# Side-chain swaps in a minibinder against the carbon monoxide dehydrogenase medium chain

Target, from Clostridia: MIKAVEYIKPKSKEEAVNVLSVPGSKVLAGGTDLLVNMRNKVISPEVLVDIKGIEDLKGIRVENDKLFIGATVTINEIVEDEKIEKKYPILKEAGSVLASYQVRNRATVGGNLCNASPAADMASPLLVLQAKAVIYGKEGIKELPLKDFFVGVKKTVLKQDEILVGISIPVSDGQGKYYKKSRIKGHDLSIVGVAGYRMDDYLYFGIGACAITPKLIEVDVKGLCKEEAIKVSKEKILSEVNPITDIRATAEYRRAMLEVFVEKIVNEIM

Starting binder, 81 residues: ENFDLSVLDFDGVDADEQFRRLDKLIDRLEALADKNPKYKRAYAIAEILFDLIIEVDEDPEDEEAKELKREFAEELKKELR

Computed backbone of the complex, before any changes:
Amino acid sequence: MIKAVEYIKPKSKEEAVNVLSVPGSKVLAGGTDLLVNMRNKVISPEVLVDIKGIEDLKGIRVENDKLFIGATVTINEIVEDEKIEKKYPILKEAGSVLASYQVRNRATVGGNLCNASPAADMASPLLVLQAKAVIYGKEGIKELPLKDFFVGVKKTVLKQDEILVGISIPVSDGQGKYYKKSRIKGHDLSIVGVAGYRMDDYLYFGIGACAITPKLIEVDVKGLCKEEAIKVSKEKILSEVNPITDIRATAEYRRAMLEVFVEKIVNEIM
Amino acid sequence: ENFDLSVLDFDGVDADEQFRRLDKLIDRLEALADKNPKYKRAYAIAEILFDLIIEVDEDPEDEEAKELKREFAEELKKELR
Repeated sequence: MIKAVEYIKPKSKEEAVNVLSVPGSKVLAGGTDLLVNMRNKVISPEVLVDIKGIEDLKGIRVENDKLFIGATVTINEIVEDEKIEKKYPILKEAGSVLASYQVRNRATVGGNLCNASPAADMASPLLVLQAKAVIYGKEGIKELPLKDFFVGVKKTVLKQDEILVGISIPVSDGQGKYYKKSRIKGHDLSIVGVAGYRMDDYLYFGIGACAITPKLIEVDVKGLCKEEAIKVSKEKILSEVNPITDIRATAEYRRAMLEVFVEKIVNEIM
Repeated sequence: ENFDLSVLDFDGVDADEQFRRLDKLIDRLEALADKNPKYKRAYAIAEILFDLIIEVDEDPEDEEAKELKREFAEELKKELR
């Protein structure tokens, strides 16, 4: 089965994109992103492109009133970063419950997002922070809202010869919280994941495992008391999700957990 | 370079120990592959195998992932032999 795997480690994003023009080439960024492509094609990829040598894709840095997180940044690097802890603790919260510690040492934010699981733990908090995907292809850099990056179950907008360079997060002074339910800690997919973030008169909710893609939902709470904001938020979220019944939980259970988490989040961020 | 191929015998080994064994091997192979092209394929297979261990751990009923995991473990042994 595994016959002709060639490994290439480009030193630049330009070189990486040129190599990715070859059909059957796939990015190797650590973590889980490669398995989707292998299953979908049945055969091994012919060329693996290791992007971990590309400086542009590394590091967590502040640029022009934005926080940039490179695609090759590991989940534990996010969890342990002082700038993230101070300004975006919701990312630390979500990252800390992603998989296991050993896995988080290799899993990258880029790999997590490009795998595009409906339950991806990093998608929800990044959505409520108004993150943009920074993509590089032959036509150069482009940015798009992360909410538009996901197009289906385990499908993104990335073309064959494009790479995710990183995530750009606008600076904000909001307050956020993340809750996740799974059957067992560190070894199971999420039953439900909810990120919430308050900025001005808006509440933002990032919903995982309750639709074919991670969902961003905006709720106007101007002039509402906490109890009214809870009611409006629950109603809007439940109208925009489509949880399923599977071996982990019923759709009814998922809807109930959404209501619980939404209420807890609104109580904490308002 | 001499490799202890028994670290790739996963029968009866819990997932955390499989991760620890393979994490060490991957670090070693990455360093070797940076300097010697003959280790590049082994490194790539080891990274894929790590992902397969995650998949099987998350869904022990996924028979396709289990078969791929066995195939990649055997291929890595062949590559390092």

The binder's first two helices lay across a site formed by the target's N-terminal stretch, a helix bearing Leu35 and Arg39, and another bearing Val103 and Arg106. All structures and binding outcomes here were computed, not measured in a laboratory.

## 1. Asp23 to Gly, Asp62 to Asn

Binder Asp23, in helix 1, had a salt bridge and a backbone hydrogen bond with target Arg106, while Asp62, in a loop, paired with target Arg39. The prediction for this variant: probably a better binder. Gly23 only grazed Arg106, and Asn62 had no lasting contact. Losing salt bridges does not explain the gain, but both swaps were carried forward.

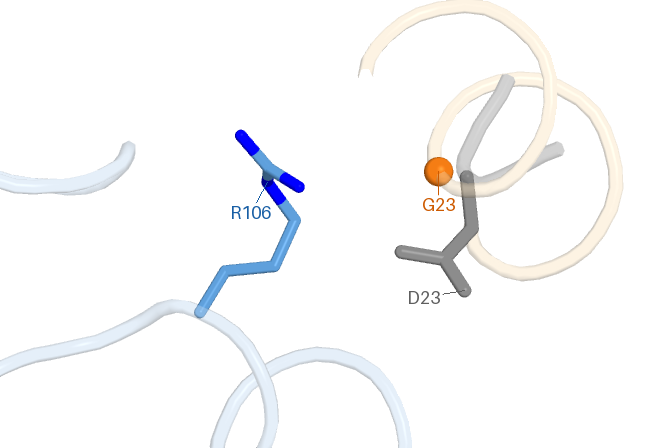
Asp23 to Gly beside target Arg106, with the old side chain gray, the new one orange and target residues blue. Each close-up shows one of several predicted models, with close polar atoms joined by dashes; the discussion ignores those that don't recur across predictions.

## 2. Arg41 to Gln

Binder Arg41, in helix 2, hydrogen-bonded to the backbone of target Ile2 and Lys3. Checked in silico, the swap looked like an upgrade and joined the current lead. Gln41 rested on target Ala4 and bonded to the Val5 backbone, while binder Ala44 gained contact with Val5. A shorter, neutral side chain may have let the helix sit closer.

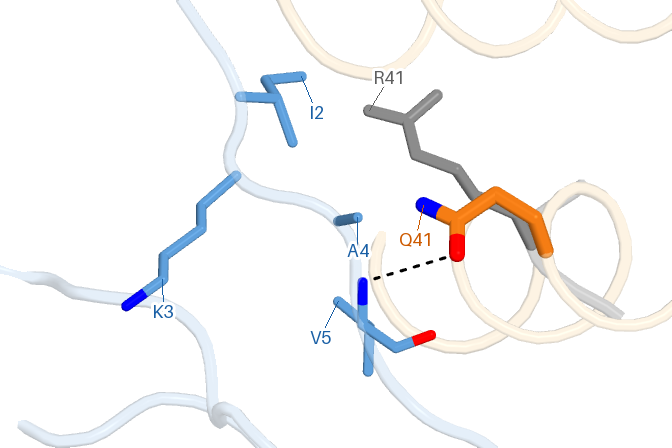
Arg41 to Gln with target Ile2, Lys3, Ala4 and Val5.

## 3. Glu30 to Asp, Leu68 to Ile

Binder Glu30, in helix 1, bridged target Lys9 and Lys52 despite nearby target Asp50. Leu68, in helix 3, had no stable contact. The variant was predicted to bind more loosely than the current lead. Asp30 held only Lys9, and Ile68 stayed clear of the target. Aspartate was probably too short to reach both lysines.

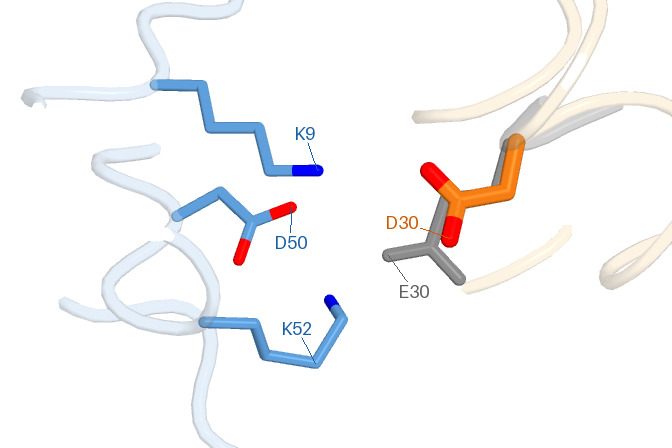
Glu30 to Asp with target Lys9, Asp50 and Lys52.

## 4. Asp16 to Glu, Phe19 to Lys, Asp27 to Gln, Asp51 to Glu

Binder Asp16 hydrogen-bonded to target Ser100, Phe19 covered Gln102 and Val103, and Asp27 paired with Arg106. Binder Asp51 bonded to the target's Leu34 backbone, near Asp33. In the model, this set underperformed the current lead.

Glu16 and Lys19 kept their partners, Gln27 lost Arg106, and Glu51 lay against target Gly31, Thr32 and Leu35. Binder Glu58 lost a hydrogen bond to target Arg248. The broken salt bridge, or a charge beside hydrophobic Val103, could have contributed.

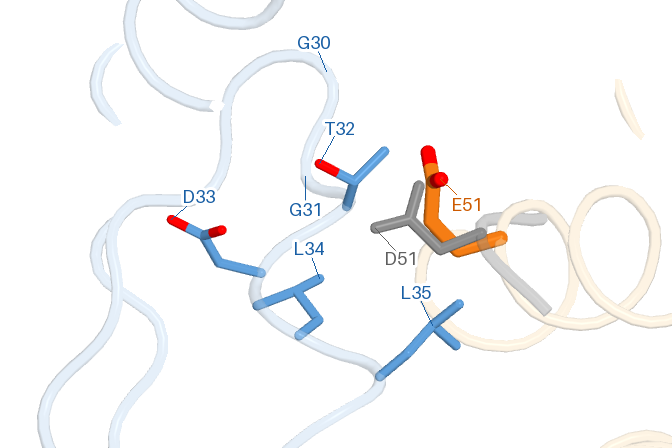
Asp51 to Glu with the target stretch from Gly30 to Leu35.

## 5. Ala44 to Ile, Ala65 to Leu, Leu68 to Ile, Phe72 to Tyr

Binder Ala44 touched target Val5. In helix 3, Ala65 and Leu68 had no steady partners, and Phe72 met target Ile2 and Ser44. Carrying these swaps, the binder was predicted to bind better and became the current lead.

The pose shifted. Ile44 nestled against target Tyr7 and Leu48, while Leu65 and Ile68 brushed Arg39. Tyr72 contacted target Met1 and Arg39 and hydrogen-bonded to the Ile2 backbone. Binder Lys40 gained a bond to the target's Tyr7 backbone and Ile48 reached Ile2 and Leu35, though Gln41 lost its Val5 bond. Fuller hydrophobic packing plausibly helped, but no swap was isolated.

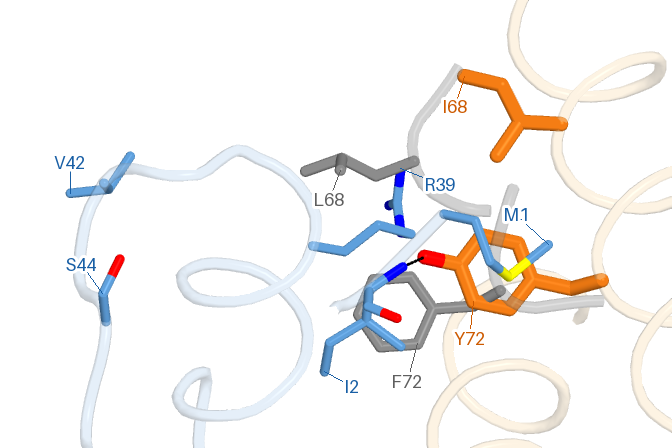
Phe72 to Tyr and Leu68 to Ile with target Met1, Ile2, Arg39, Val42 and Ser44.

## 6. Glu30 to Asp, Glu47 to Thr, Asp59 to Asn, Tyr72 to Phe

Binder Glu30 held both target lysines, Glu47 touched Leu35 and paired with Arg106, and Tyr72 bonded to the Ile2 backbone. Asp59, in a loop, had no regular partner. This form was modelled as gripping the target far less tightly.

Asp30 again lost Lys52, Thr47 lost Arg106, and Phe72 touched Ile2 without the hydrogen bond. Asn59 only skimmed target Arg248. The polar losses probably added up.

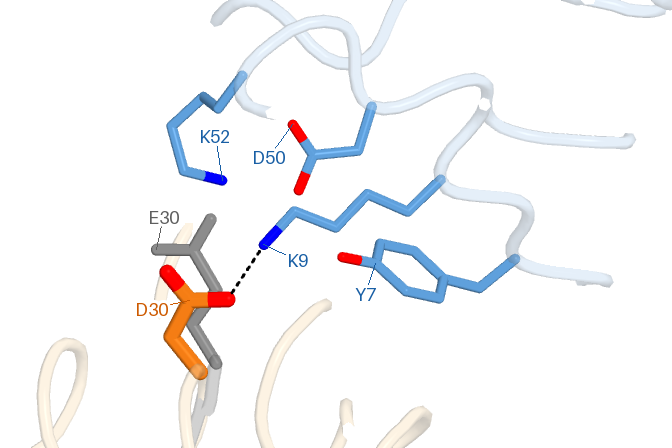
Glu30 to Asp with target Tyr7, Lys9, Asp50 and Lys52.

## 7. Glu30 to Asn, Glu55 to Lys

Binder Glu30 bridged target Lys9 and Lys52, and Glu55, in helix 2, met Val36 and paired with Arg39. The computed verdict: probably a much worse binder. Asn30 offered only a hydrogen bond to Lys9. Lys55 paired with target Asp33 but approached Lys154, and binder Ile48 and Leu52 lost Arg39. Although binder Glu71 picked up that arginine, the new pairings apparently could not replace the old.

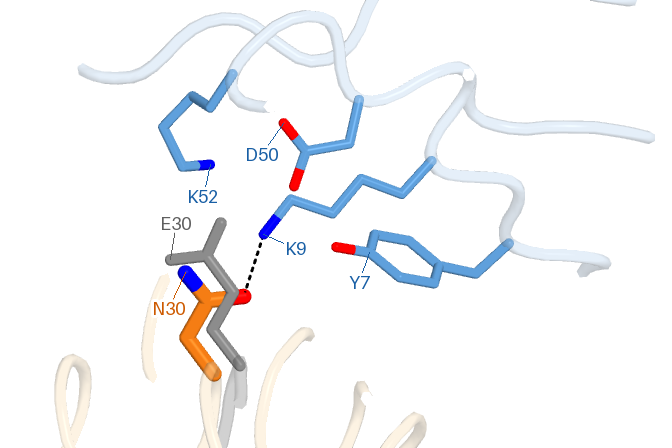
Glu30 to Asn with target Tyr7, Lys9, Asp50 and Lys52.

## 8. Ile48 to Trp

Binder Ile48, midway along helix 2, sat against target Ile2, Leu35 and Arg39. In silico, the swap looked like a large downgrade. Trp48 reached target Ile2, Val5, Leu35, Met38 and Leu48, but binder Asp51 lost target Val36, Leu52 lost Arg39, and Asp57 lost its hydrogen bond to His187. The bulky ring probably displaced the rest of the helix.

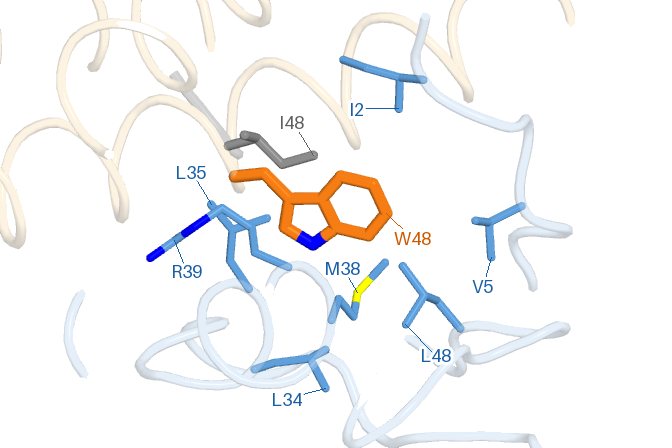
Ile48 to Trp with target Ile2, Val5, Leu34, Leu35, Met38, Arg39 and Leu48.

## 9. Asp34 to Glu, Asp51 to Thr

Binder Asp34, in helix 1, paired with target Lys9, and Asp51 touched Val36. The resulting binder was expected to be looser than the current lead. Glu34 kept the salt bridge, and Thr51 kept Val36 while adding target Thr32. These contacts did not account for the decline.

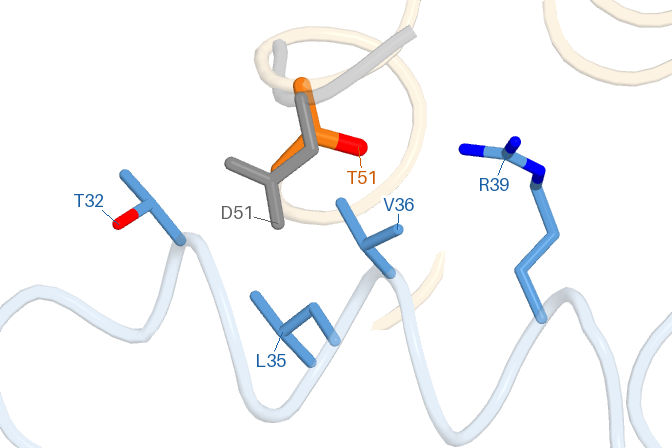
Asp51 to Thr with target Thr32, Leu35, Val36 and Arg39.

## 10. Phe19 to Tyr, Asp27 to Met, Asp34 to Leu, Glu47 to Met

Binder Phe19 covered target Gln102 and Val103, Asp27 and Glu47 paired with Arg106, and Asp34 paired with Lys9. The set fell far below the current lead in the prediction.

Tyr19 lost Val103, Met27 made no lasting contact, and Leu34 and Met47 merely leaned on target Lys9 and Leu35, respectively. Binder Glu30 and Tyr43 also lost target Lys52. Binder Asp51 took up Arg106, but stripping acids from this basic surface was probably costly.

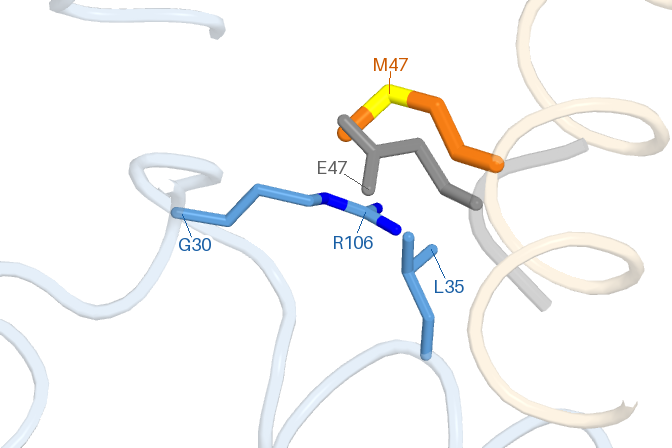
Glu47 to Met with target Gly30, Leu35 and Arg106.

## 11. Asp16 to Asn, Leu52 to Arg

Binder Asp16 now only grazed target Ser100 and Gln102, while Leu52, in helix 2, lay along Arg39. With these swaps, predicted binding was far worse. Asn16 behaved like Asp16, but Arg52 made only glancing contacts. Binder Ile48 and Glu55 lost Arg39, and Tyr72 lost its bond to target Ile2. Repulsion between the arginines was the likely cause.

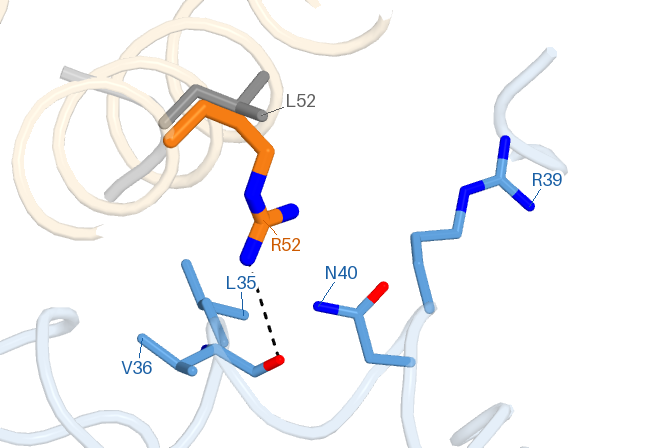
Leu52 to Arg with target Leu35, Val36, Arg39 and Asn40.

## 12. Lys40 to Tyr, Glu47 to Asp

Binder Lys40, in helix 2, paired with target Glu6, lay on Tyr7 and bonded to its backbone. Binder Glu47 met target Leu35 and Arg106. This form's computed grip was less tight. Tyr40 and Asp47 kept only the packing against Tyr7 and Leu35. Tyrosine lacked the charge for Glu6, and aspartate presumably lacked the reach for Arg106.

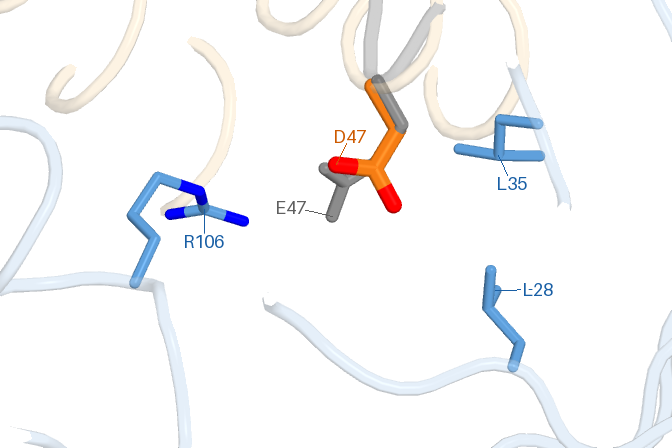
Glu47 to Asp with target Leu28, Leu35 and Arg106.

## 13. Gly23 to Pro, Tyr43 to Leu, Phe50 to Met, Glu58 to Phe

Binder Gly23 brushed target Arg106, Tyr43 touched Tyr7 and hydrogen-bonded to Lys52, Phe50 covered Val103 and Arg106, and Glu58 met His187 near Asp188. The prediction: probably a far worse binder. The variant could not be placed reliably, so its contacts were unknown. Proline may have disrupted helix 1, and removing two interface rings may also have hurt.

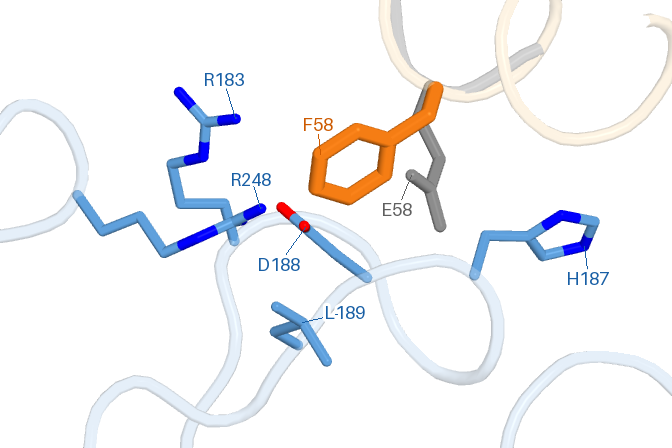
Glu58 to Phe, with the variant laid onto the earlier design's pose, beside target Arg183, His187, Asp188, Leu189 and Arg248.

## 14. Asp16 to Ser, Asp27 to Glu

Binder Asp16 lightly touched target Ser100 and Gln102, and Asp27 paired with Arg106. Checked computationally, the pair looked like a downgrade. Neither new residue held a steady contact, and binder Glu55 lost target Val36. Glu27 kept the charge but not the salt bridge, suggesting that length mattered too.

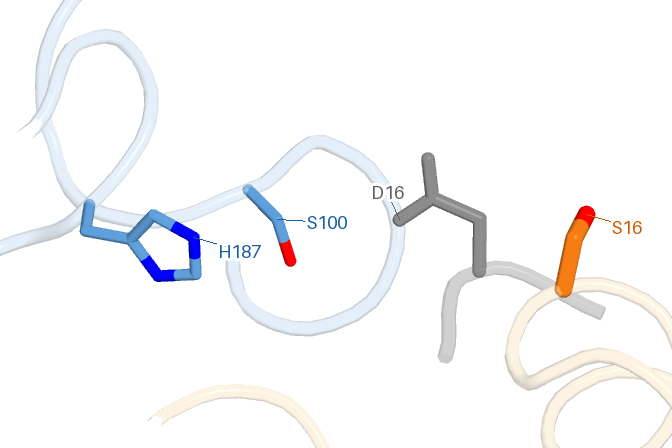
Asp16 to Ser with target Ser100 and His187.

## The final design

Variant 5 was the best overall, combining Gly23, Gln41, Ile44, Asn62, Leu65, Ile68 and Tyr72. It was predicted to bind far better than the start, with a confidently modelled interface.

Final sequence: ENFDLSVLDFDGVDADEQFRRLGKLIDRLEALADKNPKYKQAYIIAEILFDLIIEVDEDPENEELKEIKREYAEELKKELR

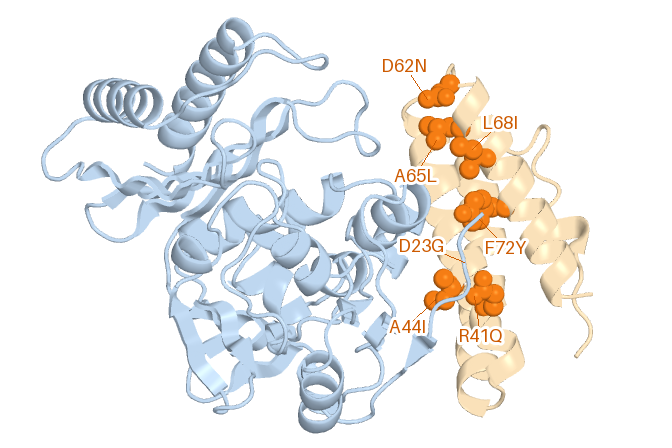
The final complex, with the target pale blue, the binder pale orange and side chains that differ from the start as orange spheres.

## What this target wants

The predictions favored a hydrophobic core on binder helix 2: Ile44 against target Tyr7 and Leu48, Ile48 against Ile2 and Leu35, and Leu52 along Arg39. Binder Phe19, Phe50 and Ile54 covered target Val103. At the target's N-terminal stretch, they favored neutral Gln41, with Lys40 and Tyr72 bonding to the backbone.

Around that core, the models preferred acids of matching length: binder Glu30 between target Lys9 and Lys52, Asp27 and Glu47 at Arg106, Asp34 at Lys9, and Glu55 at Arg39. Most of this evidence came from combined swaps, and the salt bridges from binder positions 23 and 62 were dispensable.

The predictions argued against tryptophan at binder position 48, positive charges facing target Arg39, shortening or neutralizing Glu30 and Glu47, lengthening Asp27 and, less certainly, proline within helix 1.